# Designing a minibinder against a cyanobacterial acetyltransferase

The target is an acetyltransferase from Cyanophyceae.

Target sequence: MAYRQASTHQFDGDSYHNGGIDSGGSPQCLPGEAFAGRWKGFFRWVPVMLRVGLVDYYAFKAIIHQIRTEVFVYEQRVPPELEIDAFDPLATHALAWWHEHPVGTGRLLPTGYIGRVAVSRPLRRRGIGKAIMETLMMAAATDNHRQIIVSAQCHAIAFYRKLGFQEEGPIYQEAGIPHIKMVKHLI

Starting binder sequence: MSEQDLKDVLILEAIVYLLVSFQNSKKKEYLDKIQEILEKEAEEDPPVYKKLRKLVKEMKKNIGTEKGYDLLFEFEEIVLDALVELEQ

All structures and binding effects here are computed estimates that experiments have yet to confirm.

## Trial 1

What does swapping E to F at position 77, in the binder's fourth helix, do to binding?

It is predicted to impair binding, so the starting design remains the parent, the design on which the next swap is made. Binder E77 forms a salt bridge with target R121, whereas the F77 variant yields no reliable bound structure. Losing the charge pair is a plausible cause, but the new contacts cannot be judged.

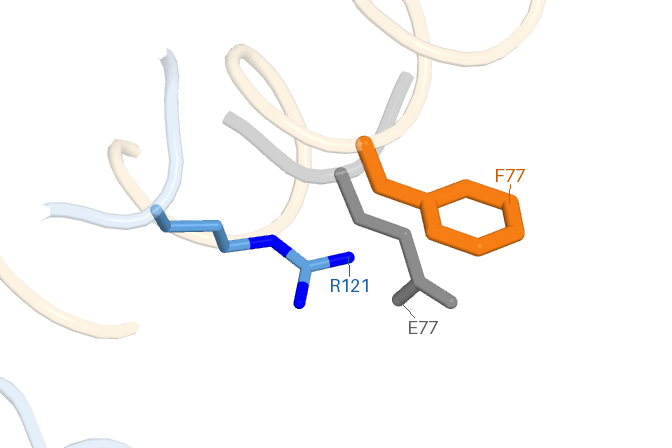
E to F at position 77 beside target R121, with the old side chain gray, the new one orange and target residues blue. Only one of the repeated predictions is pictured each time, with dashes for its possible hydrogen bonds; a bond that most other predictions lack is treated as absent in the text.

## Trial 2

Would ordering V to M at position 84 give me a better binder?

No, the prediction is a roughly equivalent binder, and the parent stays. Both side chains pack against target R125 from the fourth helix, so methionine's extra length seems to add little.

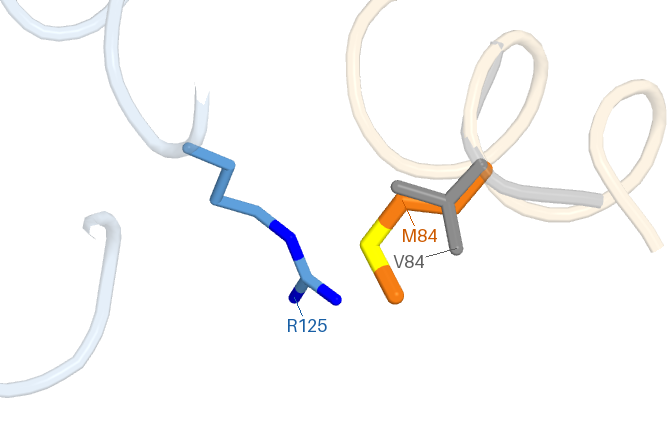
V to M at position 84 near target R125, with the old binder overlaid on the new pose.

## Trial 3

What do E to S at position 76 and E to D at position 87 together do to the interaction?

They tighten the predicted interaction, and this variant becomes the parent. In the fourth helix, binder S76 keeps the glutamate's packing against target R121 and P122. Binder D87 forms a salt bridge with target R44, where E87 had no lasting contact, and binder E77 gains one with target R125.

These charge pairs may outweigh the packing lost by binder V9, V20 and V84 against target W39, W98 and R125, respectively. Neither swap can be credited alone.

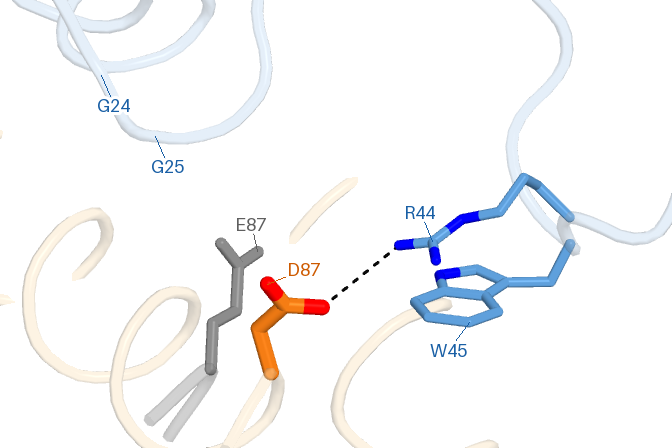
E to D at position 87, with target G24, G25, R44 and W45.

## Trial 4

Does S to V at position 76 reduce how well the binder holds on?

Yes, the modelled hold is reduced, and S76 stays. Valine still packs against target R121 and P122, but the binder shifts, and its Q23 loses both a hydrogen bond and packing with target E70. The bulkier side chain may prevent the binder from settling as before.

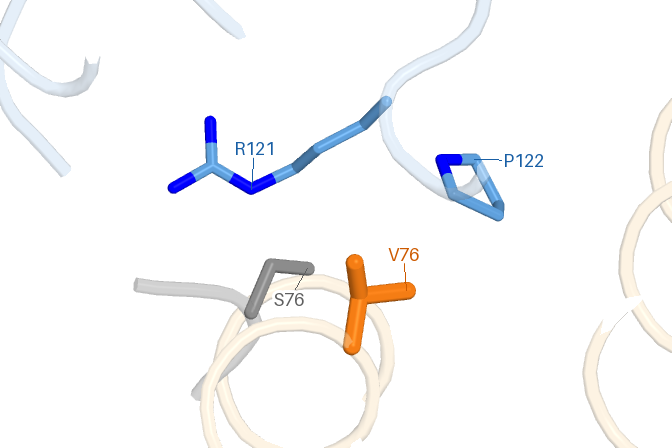
S to V at position 76, beside target R121 and P122.

## Trial 5

Which way does affinity move with S to T at position 21?

Predicted affinity moves upward, and T21 joins the parent. Serine in the binder's first helix hydrogen-bonds to target H101. Threonine keeps that bond and also packs against the histidine, so its added methyl group probably supplies useful contact without sacrificing the hydroxyl.

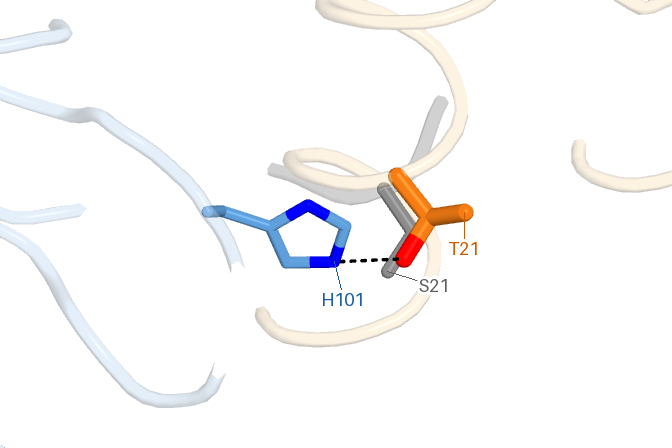
S to T at position 21, next to target H101.

## Trial 6

How does N to Q at position 24 affect binding?

It leaves predicted binding about the same and is not carried forward from this trial. Binder N24, in the first helix, hydrogen-bonds to target H101. The longer glutamine retains that bond, packs against H101 and hydrogen-bonds to the backbone of target P102. These added contacts bring no clear benefit, for reasons the structure does not reveal.

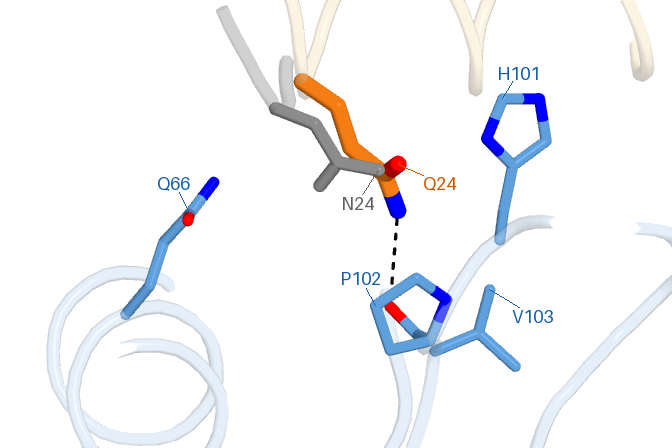
N to Q at position 24, with target Q66, H101, P102 and V103.

## Trial 7

Would Y to I at position 69 be a better binder to order?

No, it is expected to be a worse binder, so the parent keeps Y69. From the fourth helix, this tyrosine packs against target E70 and Y74. Isoleucine retains only the Y74 contact, and the binder changes position. A broad aromatic ring probably spans this patch of target helix better than a short, branched side chain.

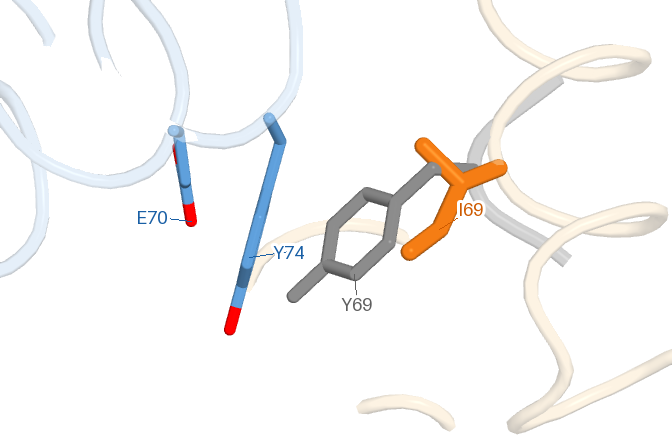
Y to I at position 69, beside target E70 and Y74.

## Trial 8

What happens to the interaction with F to Y at position 73?

It loosens in the prediction, and F73 is retained. This fourth-helix phenylalanine packs against target Y74, E75 and R121. Tyrosine hydrogen-bonds to R121 and still packs against it, but gives up Y74 and E75, while binder S76 loses contact with target P122. The new bond apparently fails to repay the lost packing.

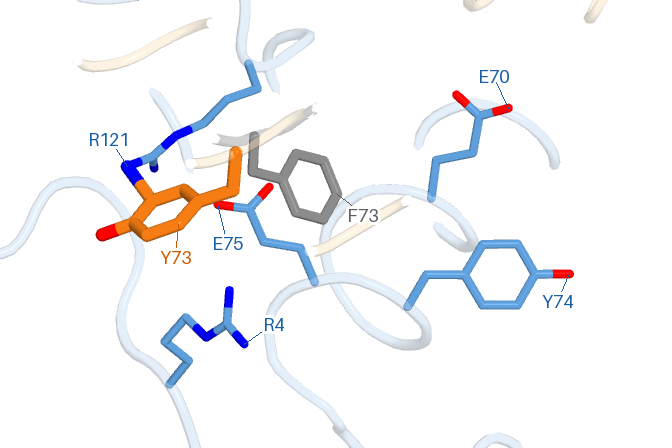
F to Y at position 73, among target R4, E70, Y74, E75 and R121.

## Trial 9

Does S to Q at position 76 weaken the binder's hold?

Yes, the computed hold is greatly reduced, and the parent is unchanged. Glutamine packs against target R121 and P122, as serine does, and binder V84 regains contact with target R125. However, binder L19 and V20 lose their packing against P122, and binder Q23 loses its hydrogen bond to target E70.

As with valine, the losses appear in the first helix. This suggests that position 76 must be small for both helices to sit close to the target.

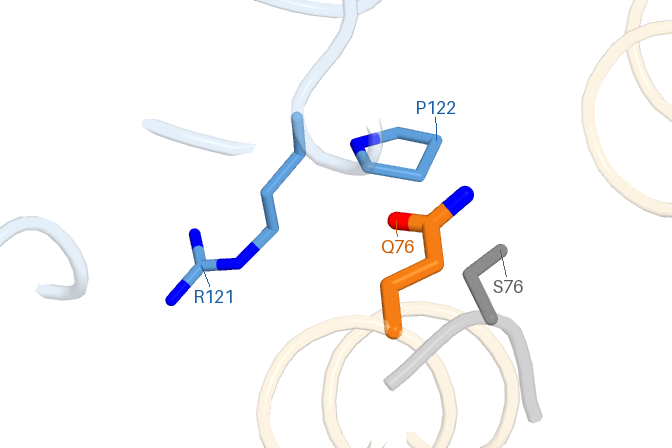
S to Q at position 76, beside target R121 and P122.

## Trial 10

In which direction does affinity move with N to Q at position 24 plus L to N at position 80?

It moves upward in the prediction, and both swaps enter the parent. Binder Q24 again adds packing against target H101 and a hydrogen bond to the target's P102 backbone. In the fourth helix, binder L80 packs against target R124 and R125, whereas N80 only grazes R121, P122 and R124 through R126.

Q24 alone made little difference on this same parent, which points to N80 or the combination. A polar amide may suit this arginine-rich loop, though such light contacts do not establish why.

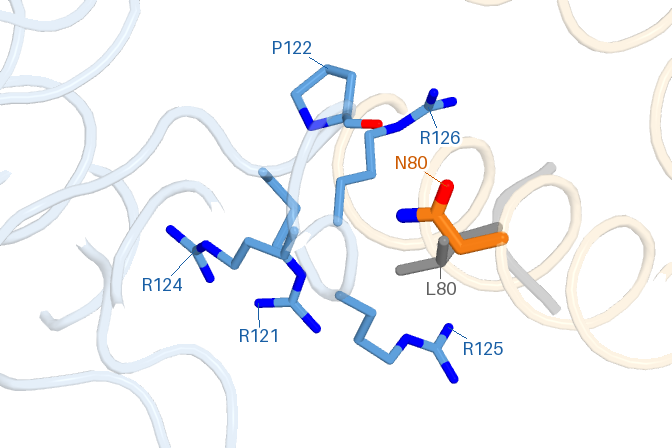
L to N at position 80, with target R121, P122, R124, R125 and R126.

## Trial 11

What do Y to E at position 69 and D to T at position 87 do to binding?

They are predicted to impair it severely, and neither is kept. Binder Y69 packs against target Y74, while E69 instead makes a backbone hydrogen bond with target R121. Binder D87 packs against target R44 in the current parent, but T87 has no persistent partner.

Binder V20 also loses its packing against target W98, and binder K26 loses its salt bridge with target E70. Removing the ring at 69 may contribute, as the isoleucine trial suggests, but the two effects cannot be separated.

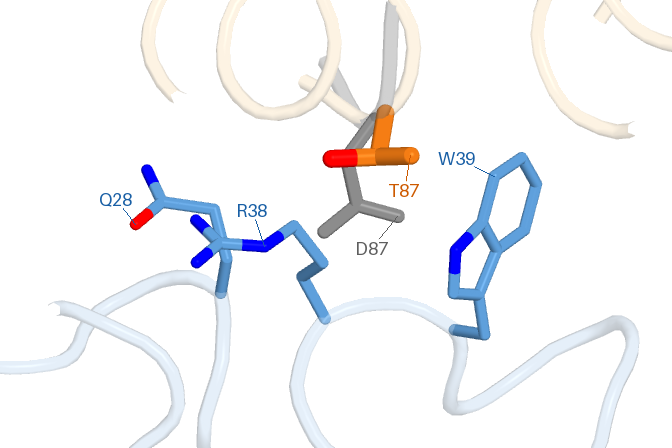
D to T at position 87 with target Q28, R38 and W39, the old binder overlaid on the new pose.

## Trial 12

Would ordering E to F at position 66 improve on the binder I have now?

Yes, a better binder is predicted, and it becomes the parent. Binder E66, in the fourth helix, packs against target R77 and forms a salt bridge with it. Phenylalanine gives up that bridge but packs against both R77 and target Y74, and binder Y69 regains contact with target E70. Wider aromatic packing seems to be worth more here than the charge pair, perhaps because binder D70 also pairs with R77.

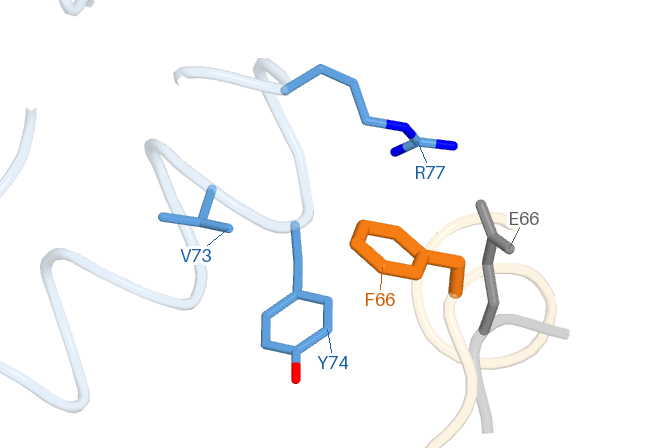
E to F at position 66, with target V73, Y74 and R77.

## Trial 13

How does the interaction respond to E to L at position 13?

It is predicted to loosen sharply, so E13 stays. This first-helix glutamate packs against target F43 and forms a salt bridge with target R126. With leucine, no dependable bound arrangement emerges. Leucine cannot pair with arginine's charge, which suggests that a nonpolar group is insufficient here despite the aromatic neighbor.

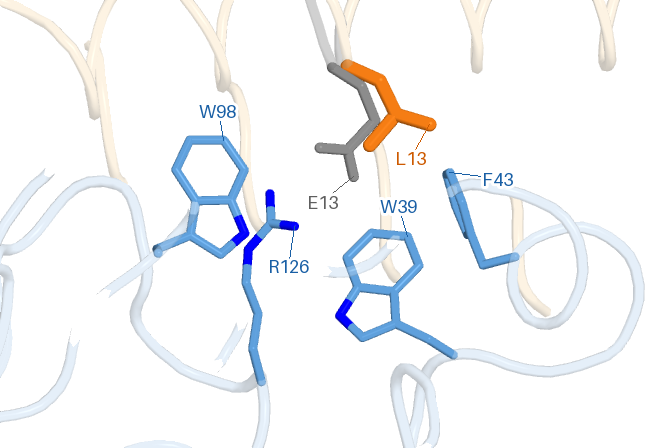
E to L at position 13 with target W39, F43, W98 and R126, the variant overlaid on the earlier design's pose.

## Trial 14

Does D to E at binder position 70 lessen the hold on the target?

Yes, the hold is predicted to weaken, and the parent keeps D70. Either acid forms a salt bridge from the fourth helix to target R77. With glutamate, however, binder V16 stops packing against target W98, and binder E77 stops packing against target R121. The longer side chain may keep its bridge at the expense of fit elsewhere.

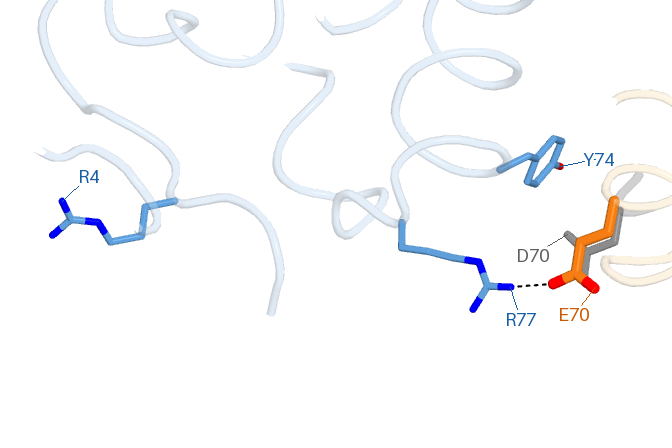
D to E at binder position 70, with target R4, Y74 and R77.

## Trial 15

Where does affinity go with E to D at position 13 and Q to E at position 24?

It is computed to go downward, and both swaps are dropped. Binder D13 only brushes target W45, lacking E13's packing against target F43 and its bridge to target R126. Binder E24 keeps the hydrogen bond and packing with target H101 but loses the bond to the target's P102 backbone.

Binder N80 trades a hydrogen bond to the target's R121 backbone for one to R126. Binder D87 gains packing against target F42, while binder V16 loses target W98. Aspartate may be too short, and glutamate lacks glutamine's hydrogen-bond donor, but neither swap is tested alone.

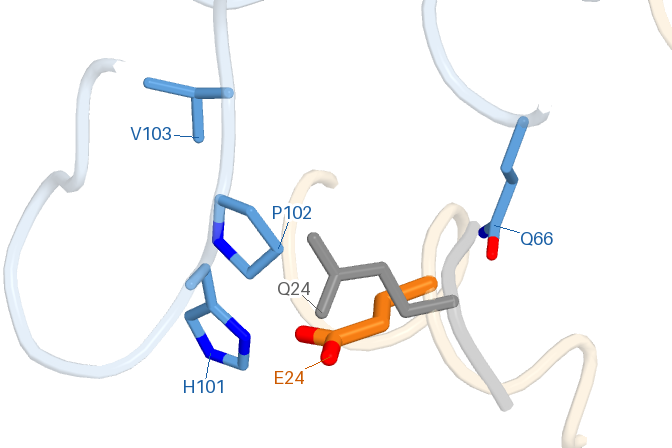
Q to E at position 24, with target Q66, H101, P102 and V103.

## Trial 16

What effect does F to Q at position 73 have on binding?

It impairs predicted binding, so the parent stands. Glutamine packs against target R121 but lacks phenylalanine's contacts with target Y74 and E75. The binder shifts, losing hydrogen bonds from its Q23 to target E70 and from its N80 to the target's R121 backbone. Binder S76 also leaves target P122. Together with the tyrosine result, this suggests that the site prefers a wholly nonpolar ring.

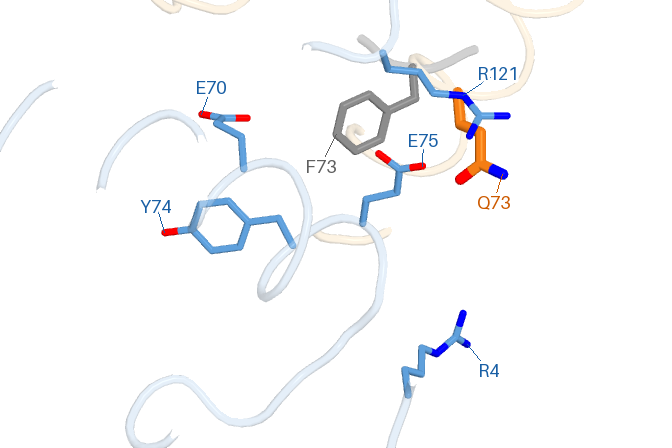
F to Q at position 73, among target R4, E70, Y74, E75 and R121.

## What this target wants from a binder

The best design comes from trial 12 and is predicted to bind far better than the start. It carries T21, Q24, F66, S76, N80 and D87, and its modelled interface is a confident one.

Final binder sequence: MSEQDLKDVLILEAIVYLLVTFQQSKKKEYLDKIQEILEKEAEEDPPVYKKLRKLVKEMKKNIGTFKGYDLLFEFSEIVNDALVELDQ

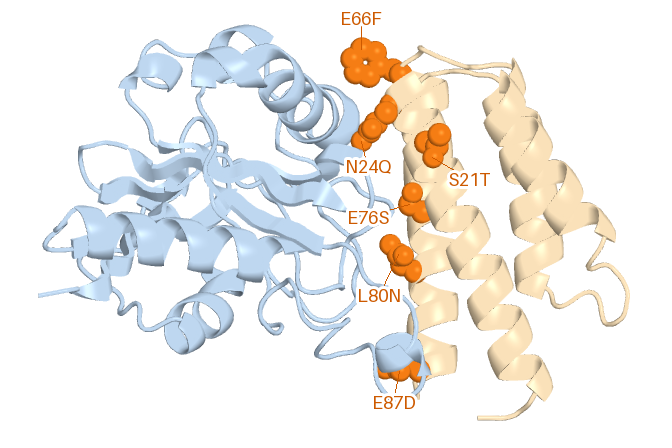
The final complex, with the target pale blue, the binder pale orange and side chains that differ from the start shown as orange spheres.

In the binder's first helix, the predictions favor E13 reaching target R126 and T21 both bonding to and packing against target H101. Binder V16, Y17, L19 and V20 pack across target W98 through H101, P122 and L123, while binder Q23 and nearby K26 engage target E70. These supporting positions were not themselves varied.

In the fourth helix, the predictions favor aromatic F66, Y69 and F73 around target Y74. They also favor acids facing arginines: binder D70 with target R77, binder E77 with target R121 and R125, and the untested binder D81 with R125. Beside the target's R121 and P122, they favor a small serine at 76 and, at least alongside Q24, an asparagine at 80, which hydrogen-bonds to their backbone in the final model.

The predictions argue against nonpolar replacements at 13 and 77, larger side chains at 76, a longer acid at 70, losing the ring at 69 and adding polar groups at 73. They favor swaps that preserve the fit of both helices, since a new local contact can come with losses elsewhere.